# Minibinder contacts on 2-oxo-4-hydroxy-4-carboxy-5-ureidoimidazoline decarboxylase

An arginine stood out in the target site, lying against a loop of the starting binder while hydrogen-bonding to the backbone at its C terminus. The target was 2-oxo-4-hydroxy-4-carboxy-5-ureidoimidazoline decarboxylase from Gammaproteobacteria, and the binder was a 93-residue minibinder. All structures and binding outcomes described here came from computational prediction, and none was measured.

Target sequence: MLITELNALQPQAAHSAFMQCCTANAWVVRMVAAMPYNNLVALTAQADISWQNLTEADYLQAFEGHPKIGDVSSLREKYRSTEKIAAGEQSGVNTATEQALSELKQLNDDYQEKFGFIFIVCATGKTATQMLAILVKRYANNRTEEIINAAEEQRKILQLRIEKMMAAAAPITPASNVKES

Starting binder: GFEEFLEIILEALMLFGIVDVEGSDDGDEVRFTLPGNPLPVVVYIRLDGEDLVVVVYPASVDPDEVDIEHDGRILSPDEAFDYLFEQMLEYAI

Co-folded model of the target and the binder:
């Protein structure tokens, strides 16, 4: 989306667009109130200003804006119906990565039980092993400290989501020389 | 093999609560959707010898307009897992 397109949105549409970046209503209201934006730099700067002085309730509202739990059983059912004997078969994924994934699953459940919210991390470019190391350190924190850590990670996530929303490509034309915006 | 790789990917999806995987499974290729904010993406994975062809594209894009041969990344299974794990982290959070 171009900055001019964002600025042309009606307030309800702008609210919906910002809600996709972060589900904390106080943050979304501040972002709409600061429109119009001169450029992407002004937009991302305001996103940080709007994130300041939020309450714990606002942070928890932002944390609830993650993907929904559902059911992967349809894909697993197709996989299992092929009568595969998976014991001892190689995935091609290294053993350290598989072990880290297993430990991440257990510790992620323990984290949510301890803190009352899911593990929030902006970990672009991290491996499963690196993620496990981060989660181990964060699990050791008290809840007051961990809310601050999670809020800072959520701030990084909303910035990436804004950048993705504004970087959305133009429709592909038959000439294959379409510039992305 | 490929089925063991897919099982590891499915376990990672469950870890992040990523769901509604509507996949086609023709034995050597799979598609599924990663729900995302604000942009859900489709993951395409095809077997290519001992490697995988991986494409990640916005769910709003017409699948017939995706050039798998041009836009695809050829990755080892280990590289493909690391790449897809990064995509899951970005969309699950």
């Amino acid at each position: 989306m171009l900055i001019t397109e964002l600025n042309a949105l009606q307030p309800q549409a702008a609210h919906s667009a910002f809600m996709q970046c972060c589900t904390a209503n106080a943050w979304v209201v501040r972002m709409v109130a600061a429109m119009p934006y001169n450029n992407l730099v002004a937009l991302t700067a305001q996103a940080d200003i709007s994130w300041q002085n939020l309450t714990e309730a606002d942070y928890l509202q932002a944390f609830e804006g993650h993907p929904k739990i559902g059911d992967v059983s349809s894909l697993r059912e197709k996989y299992r119906s092929t009568e595969k004997i998976a014991a001892g078969e190689q995935s091609g994924v290294n053993t350290a990565t598989e072990q880290a994934l297993s430990e991440l699953k257990q510790l992620n459940d323990d984290y949510q039980e301890k803190f009352g919210f899911i593990f929030i991390v902006c970990a672009t470019g991290k491996t499963a092993t690196q993620m496990l190391a981060i989660l181990v350190k964060r699990y050791a924190n008290n809840r007051t400290e961990e809310i601050i850590n999670a809020a800072e990670e959520q701030r990084k996530i909303l910035q990436l989501r804004i950048e993705k929303m504004m970087a959305a490509a133009a429709p592909i034309t038959p000439a294959s020389n379409v510039k992305e915006s | 093999g490929f089925e063991e790789f897919l099982e590891i990917i499915l376990e990672a999806l469950m870890l992040f609560g990523i769901v509604d995987v509507e996949g086609s499974d023709d034995g050597d290729e799979v598609r599924f959707t990663l729900p995302g904010n604000p942009l859900p993406v489709v993951v395409y994975i095809r077997l290519d010898g001992e490697d995988l062809v991986v494409v990640v594209y916005p769910a709003s894009v017409d699948p017939d307009e995706v050039d798998i041969e041009h836009d695809g990344r050829i990755l080892s299974p280990d590289e493909a897992f690391d790449y897809l794990f990064e995509q899951m982290l970005e969309y699950a959070i």

That arginine was target R161. Elsewhere, the binder's first helix lay against target loop residues and the helix carrying E98, L101 and K105. Its first strand ran beside target L75 and K78, and its second helix covered target V93, L101, A128 and M131. Each candidate carried one or two replacements in the binder and was compared with the baseline, the best design up to that point.

## The first strand and first helix

The first candidate carried G23E in strand 1, where the glycine backbone had hydrogen-bonded to target K78. The modelled interface improved, and the replacement was kept. E23 formed a salt bridge with the same lysine. The likely benefit was a negative charge beside a basic stretch of the target, and glutamate may also have steadied the strand, since glycine is unusually flexible.

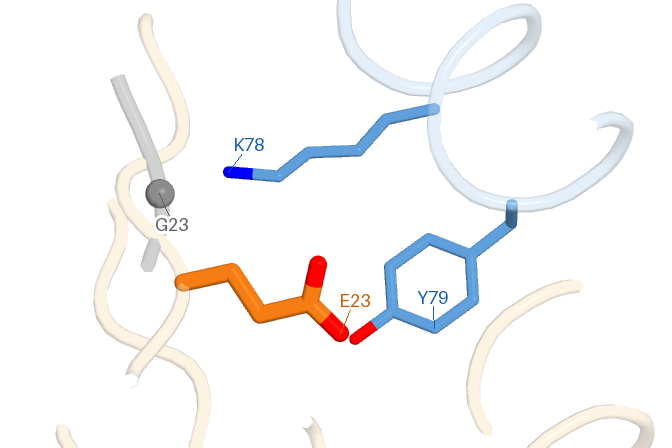
G23E near target K78 and Y79, with the old residue in gray, the new side chain in orange and target residues in blue. In every panel, a dashed line is a polar contact in that particular model; the text follows the consensus of the predictions, so the two can differ.

Next, E4R was paired with I18P. Binder E4 had rested against target E89, Q90 and S91, close to the like charge of E89, while the loop residue I18 had touched target I69 and G70. The calculation favored the pair, and both entered the baseline. R4 kept the same neighbours and added a salt bridge to target E98, whereas P18 only grazed target K68. Binder L15 lost its contact with target L104, and binder E90 its salt bridge to target K164. Turning repulsion into attraction plausibly outweighed those losses, although neither replacement was tested alone.

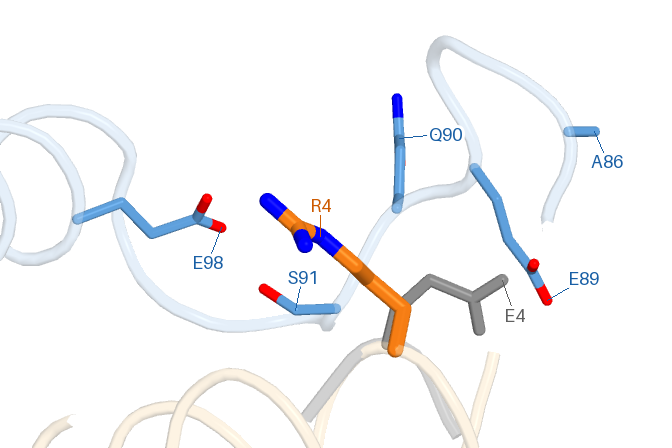
E4R with target A86, E89, Q90, S91 and E98.

## The loop near target R161 and the start of helix 1

P38D and R73Q altered a loop proline that by then only brushed target K164 and a strand 5 arginine with no lasting target contact. This candidate was strongly disfavored by the calculation. It could not be placed reliably on the target, leaving no new contacts to interpret. Losing proline's rigidity may have loosened the loop, but an effect of R73Q on the binder's fold was also possible.

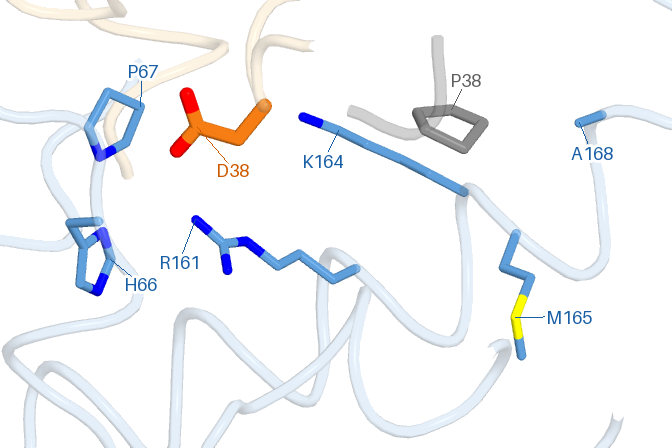
P38D overlaid on the baseline pose, near target P67, R161, K164 and M165.

Another candidate combined F5S, at a phenylalanine packed against target V93, with N37E, at an asparagine resting on target R161. It was predicted to weaken binding and was set aside. S5 hydrogen-bonded to the backbone of target S91, E37 lay against R161 without forming a salt bridge, and binder L15 regained target L104. A small polar side chain may have been a poor substitute for a ring covering valine, though the two effects could not be separated.

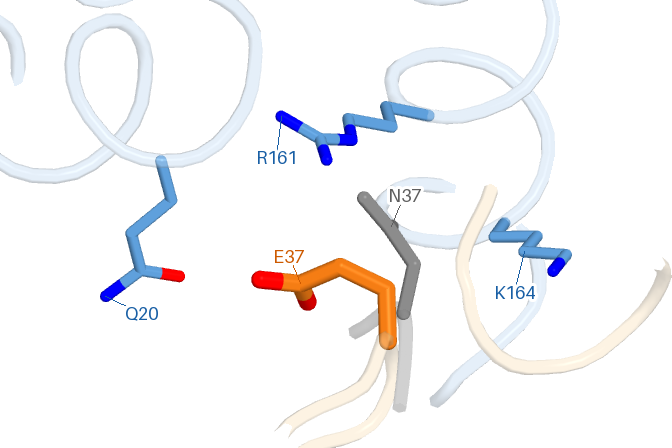
N37E with target Q20, R161 and K164.

E3L came together with the reversion R4E. Binder E3 had made only glancing contact with target Y79 and I85, while R4 had lain along target E89 to S91 and paired with E98. The modelled interface deteriorated sharply. L3 packed against Y79, and E4 lay along target G88 to S91 without the salt bridge. Binder E11 gained contact with target V72, and binder D78 lost target V93. The result fitted a preference for positive charge beside the target's glutamates, although position 4 again changed in company.

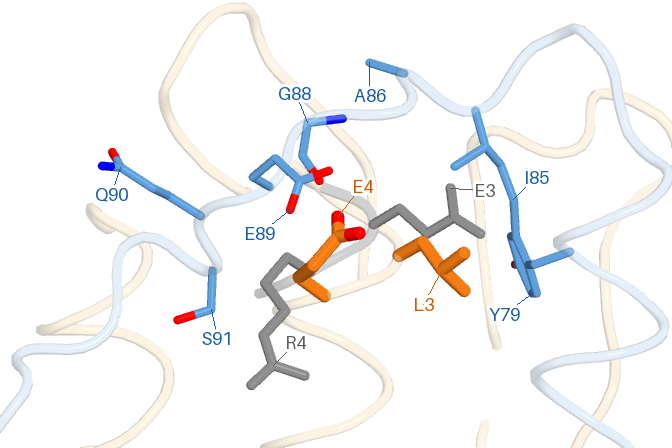
R4E and E3L with target Y79, I85 and G88 to S91.

## Helix 2, the C terminus and the end of helix 1

Y91I replaced a helix 2 tyrosine that had scarcely reached target K164. Predicted binding was essentially unchanged, and the baseline kept its tyrosine. Isoleucine made the same marginal contact, suggesting that the aromatic ring contributed little to the interface.

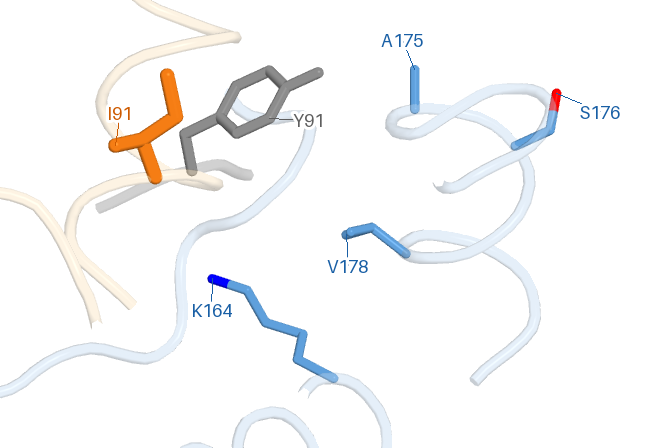
Y91I with target K164, A175, S176 and V178.

M14F and I93Q were tried together. Binder M14 had touched target V72, and the terminal I93 had nestled against target C122, I157 and L160, with its backbone hydrogen-bonded to R161. The pair was predicted to destabilize the complex. F14 met target I69 and K105 instead, while Q93 kept I157 and the R161 bond and added a hydrogen bond to the backbone of target A123. Binder L15 lost target K105, and binder L89 lost target K126. The new polar bond apparently did not make up for the packing disturbed around the two sites.

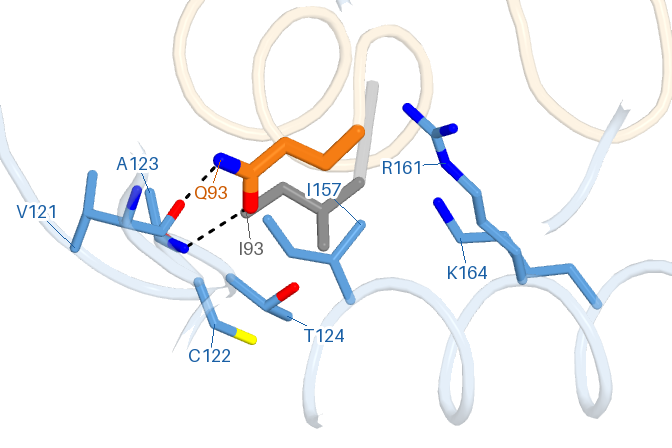
I93Q with target V121 to T124, I157, R161 and K164.

D78T and Y83Q both fell in helix 2. Binder D78 had lain against target V93 and N94, hydrogen-bonding to the backbone at G92 and N94, whereas Y83 had no regular target partner. The calculation heavily disfavored this candidate and gave no dependable bound arrangement. A branched threonine may have disrupted the aspartate's fit against the target loop, or the tyrosine may have been needed within the binder.

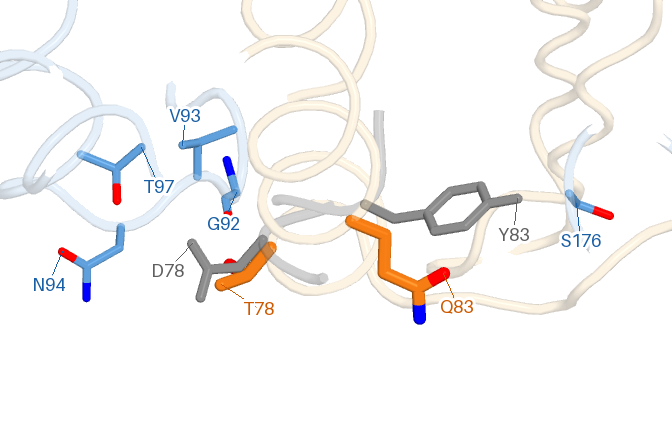
D78T and Y83Q overlaid on the baseline pose, with target G92, V93, N94, T97 and S176.

The following candidate introduced L6F, where leucine had touched target Y79, and P18W, where proline had grazed target K68. A large deterioration of the modelled interface followed, and the binder shifted on the target. F6 still met Y79, but W18 only skimmed target P67 to G70. Binder L10, L15 and E90 gained contacts with target R76, L104 and K164, respectively. Those additions did not explain the outcome, though the bulkier rings may have forced a less suitable fit.

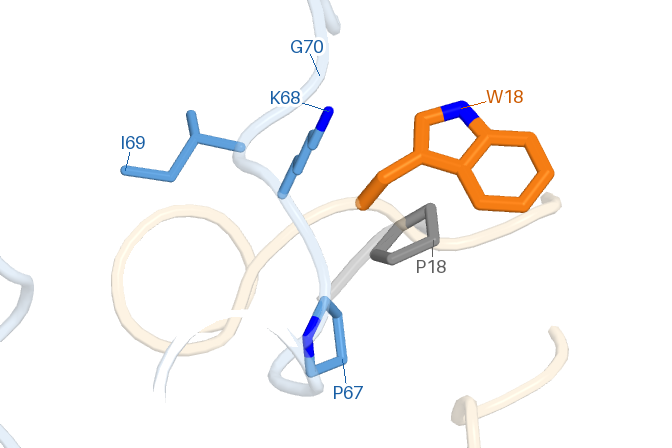
P18W with target P67, K68, I69 and G70.

M14E was combined with L89F. The methionine had rested on target V72, and the leucine against target A123, K126 and M131. Binding was predicted to weaken greatly, and no reliable complex emerged. A charge beside valine or a rigid ring in a space suited to leucine could each have been responsible. Both candidates that replaced M14 fared worse, but neither isolated it.

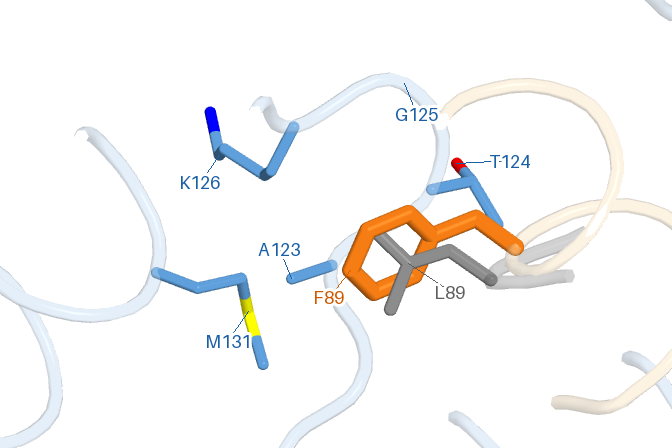
L89F overlaid on the baseline pose, with target A123 to K126 and M131.

F85K changed only the helix 2 phenylalanine that had covered target T127, A128 and M131. It was predicted to destabilize the complex severely, and the binder's position became uncertain. Lysine probably could not reproduce the ring's broad nonpolar surface, and burying its charge on this patch would have been costly.

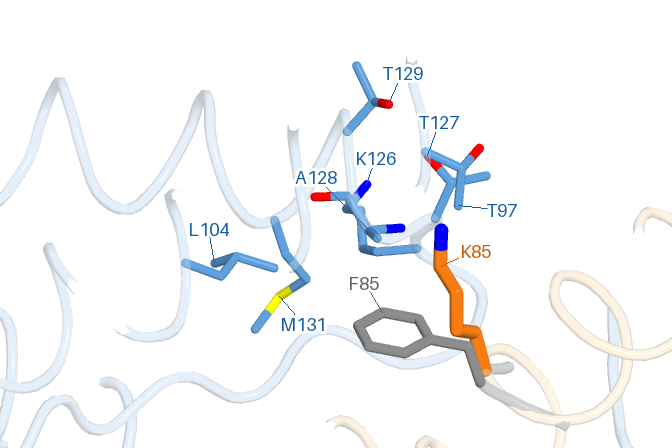
F85K overlaid on the baseline pose, with target T127, A128, M131 and nearby residues.

## The binder's loops and strands, and the middle of helix 1

N37A shortened the loop residue that had leaned on target R161. The calculation strongly disfavored it and found no trustworthy placement. Alanine may have been too small to support the local loop structure, so the loss could not simply be assigned to the arginine contact.

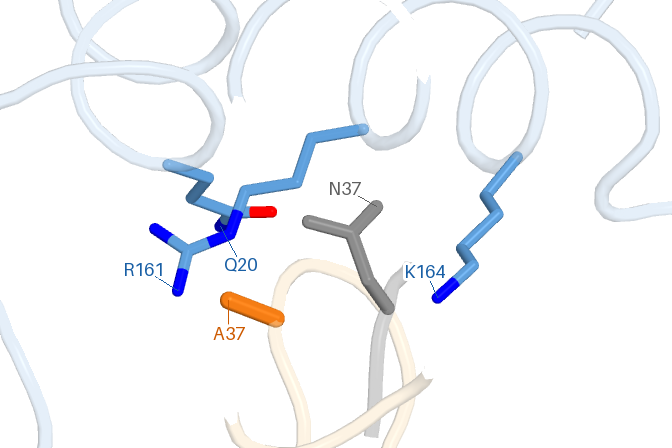
N37A with target Q20, R161 and K164.

Y57V altered a strand 4 tyrosine that had no persistent contact with the target. The modelled interface deteriorated greatly. Valine had no such contact either, so the contacts offered no explanation. The larger tyrosine may have supported the binder's own fold.

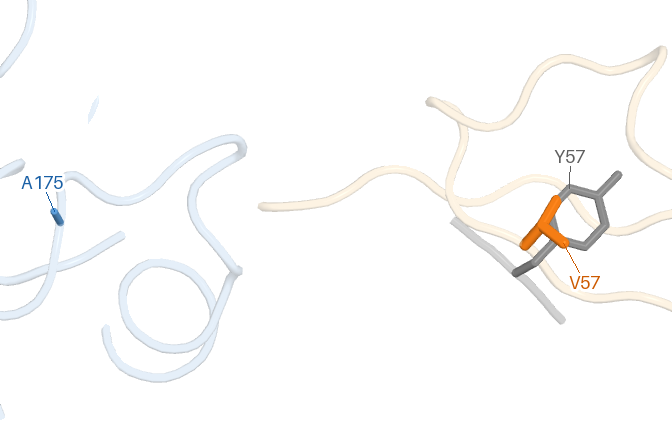
Y57V with target A175.

A12M and N37L changed the helix 1 alanine facing target L101 and the asparagine beside target R161. Together they were predicted to strengthen binding greatly, and both joined the baseline. M12 still packed against L101, while L37 had no sustained target contact. Binder V19 gained a backbone-to-backbone hydrogen bond with target D71, and binder P35 lost contact with target P67.

Methionine may have filled the space beside L101 more completely, and leucine may have given the loop support that alanine could not. Neither could take sole credit, but the result showed that a favored design did not need position 37 to touch R161.

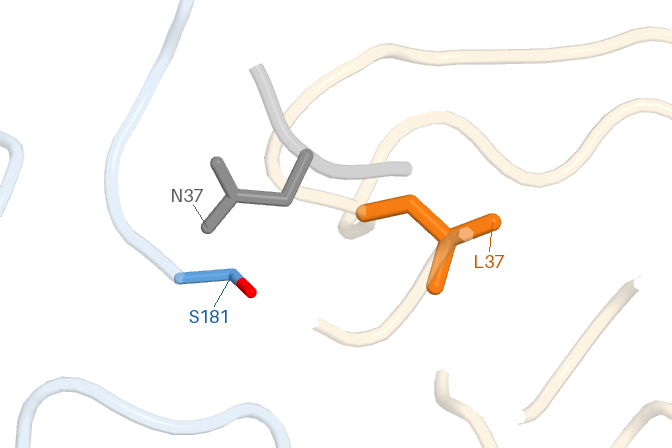
N37L with target S181, the earlier binder overlaid on the candidate's pose.

M12F then exchanged the methionine against target L101 for an aromatic residue. This was heavily disfavored by the calculation, with no credible bound structure. Since both alanine and methionine had been accommodated, the likely problem was shape: methionine can bend around a neighbour, whereas a phenyl ring is wide and rigid.

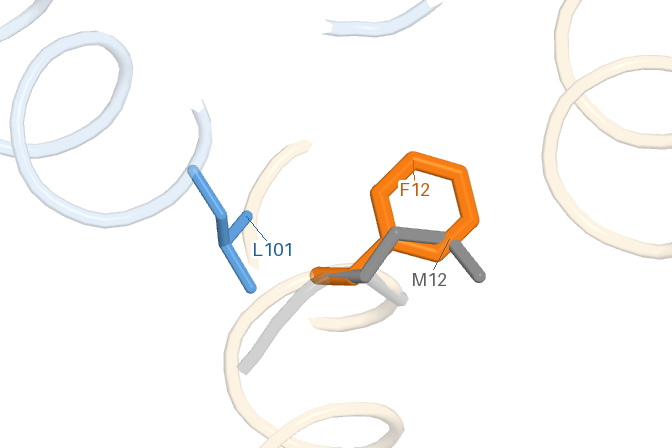
M12F overlaid on the baseline pose beside target L101.

E23I was paired with P77E. In this baseline, binder E23 had formed salt bridges with target R76 and K78 and a hydrogen bond with Y79, while binder P77 had sat against target G92. The prediction was a greatly destabilized complex with no well-defined arrangement. Isoleucine could supply none of the glutamate's polar side-chain interactions, which offered a likely cause, although replacing the helix 2 proline may also have contributed.

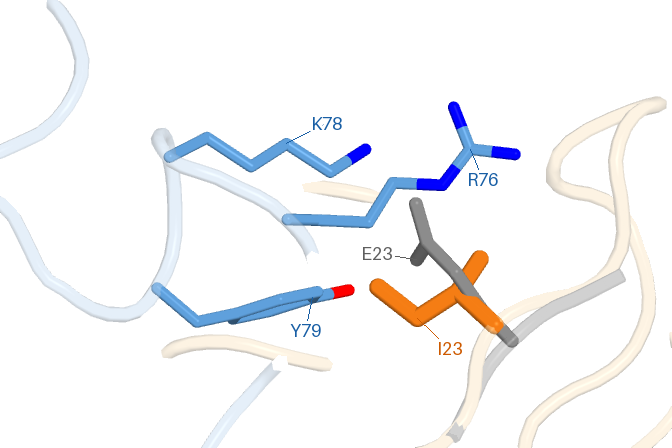
E23I overlaid on the baseline pose, with target R76, K78 and Y79.

E11A and G17N replaced a glutamate salt-bridged to target K105 and a loop glycine that had lightly touched target P67, K68 and G70. Predicted binding weakened sharply, and the binder could not be positioned with confidence. Alanine removed the charge pairing, and asparagine may have crowded a turn suited to glycine, but their shares of the loss remained unknown.

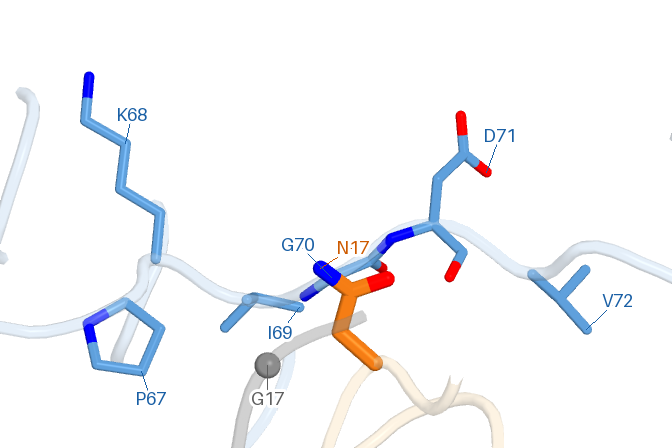
G17N overlaid on the baseline pose, with target P67 to V72.

## The whole interface

The best design overall was the baseline established by A12M and N37L, which also carried G23E, E4R and I18P. The calculation strongly favored it over the start, and its interface was predicted with confidence.

Final binder: GFERFLEIILEMLMLFGPVDVEESDDGDEVRFTLPGLPLPVVVYIRLDGEDLVVVVYPASVDPDEVDIEHDGRILSPDEAFDYLFEQMLEYAI

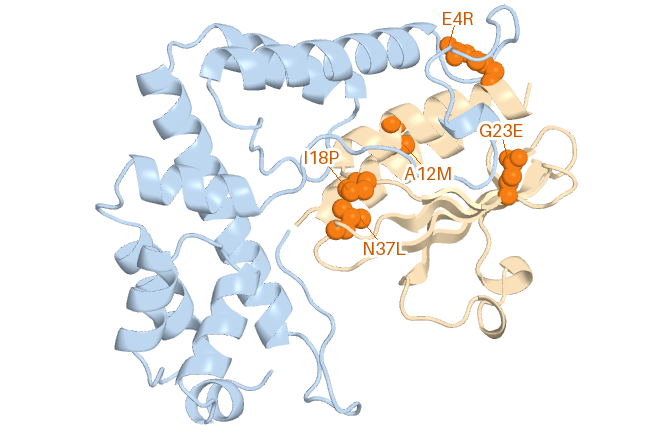
The final complex, with the target in pale blue, the binder in pale orange and side chains that differ from the start as orange spheres.

The predictions favored a nonpolar centre built from both binder helices. Binder F5 and F81 covered target V93, binder M12, L15 and F81 met target L101, and binder F85 and L89 shared target M131. The clearest evidence, from single replacements, supported phenylalanine over lysine at position 85 and flexible methionine over phenylalanine at position 12.

Around that centre, the favored design matched the target's charges. An acidic side chain at binder position 23, facing target R76 and K78, had the most direct support. Arginine at position 4 near target E89 and E98, and glutamate at position 11 near target K105, were supported only by paired replacements. Backbone hydrogen bonds joined binder V19 and V21 to the target's D71 to S73 segment, while binder D78 held target N94 and the binder's C terminus met target R161 and K164.

The predictions argued against alanine at binder position 37, where leucine was accommodated, and against valine in place of Y57, even though neither position held a steady target contact in the final design. Less directly, they disfavored polar residues at positions 5 and 93, larger rings at 6, 14, 18 and 89, and the loss of G17, P38, P77 or D78. Overall, they favored nonpolar side chains sized to the central surface, complementary charges at its rim, and keeping the residues likely to hold the binder in shape.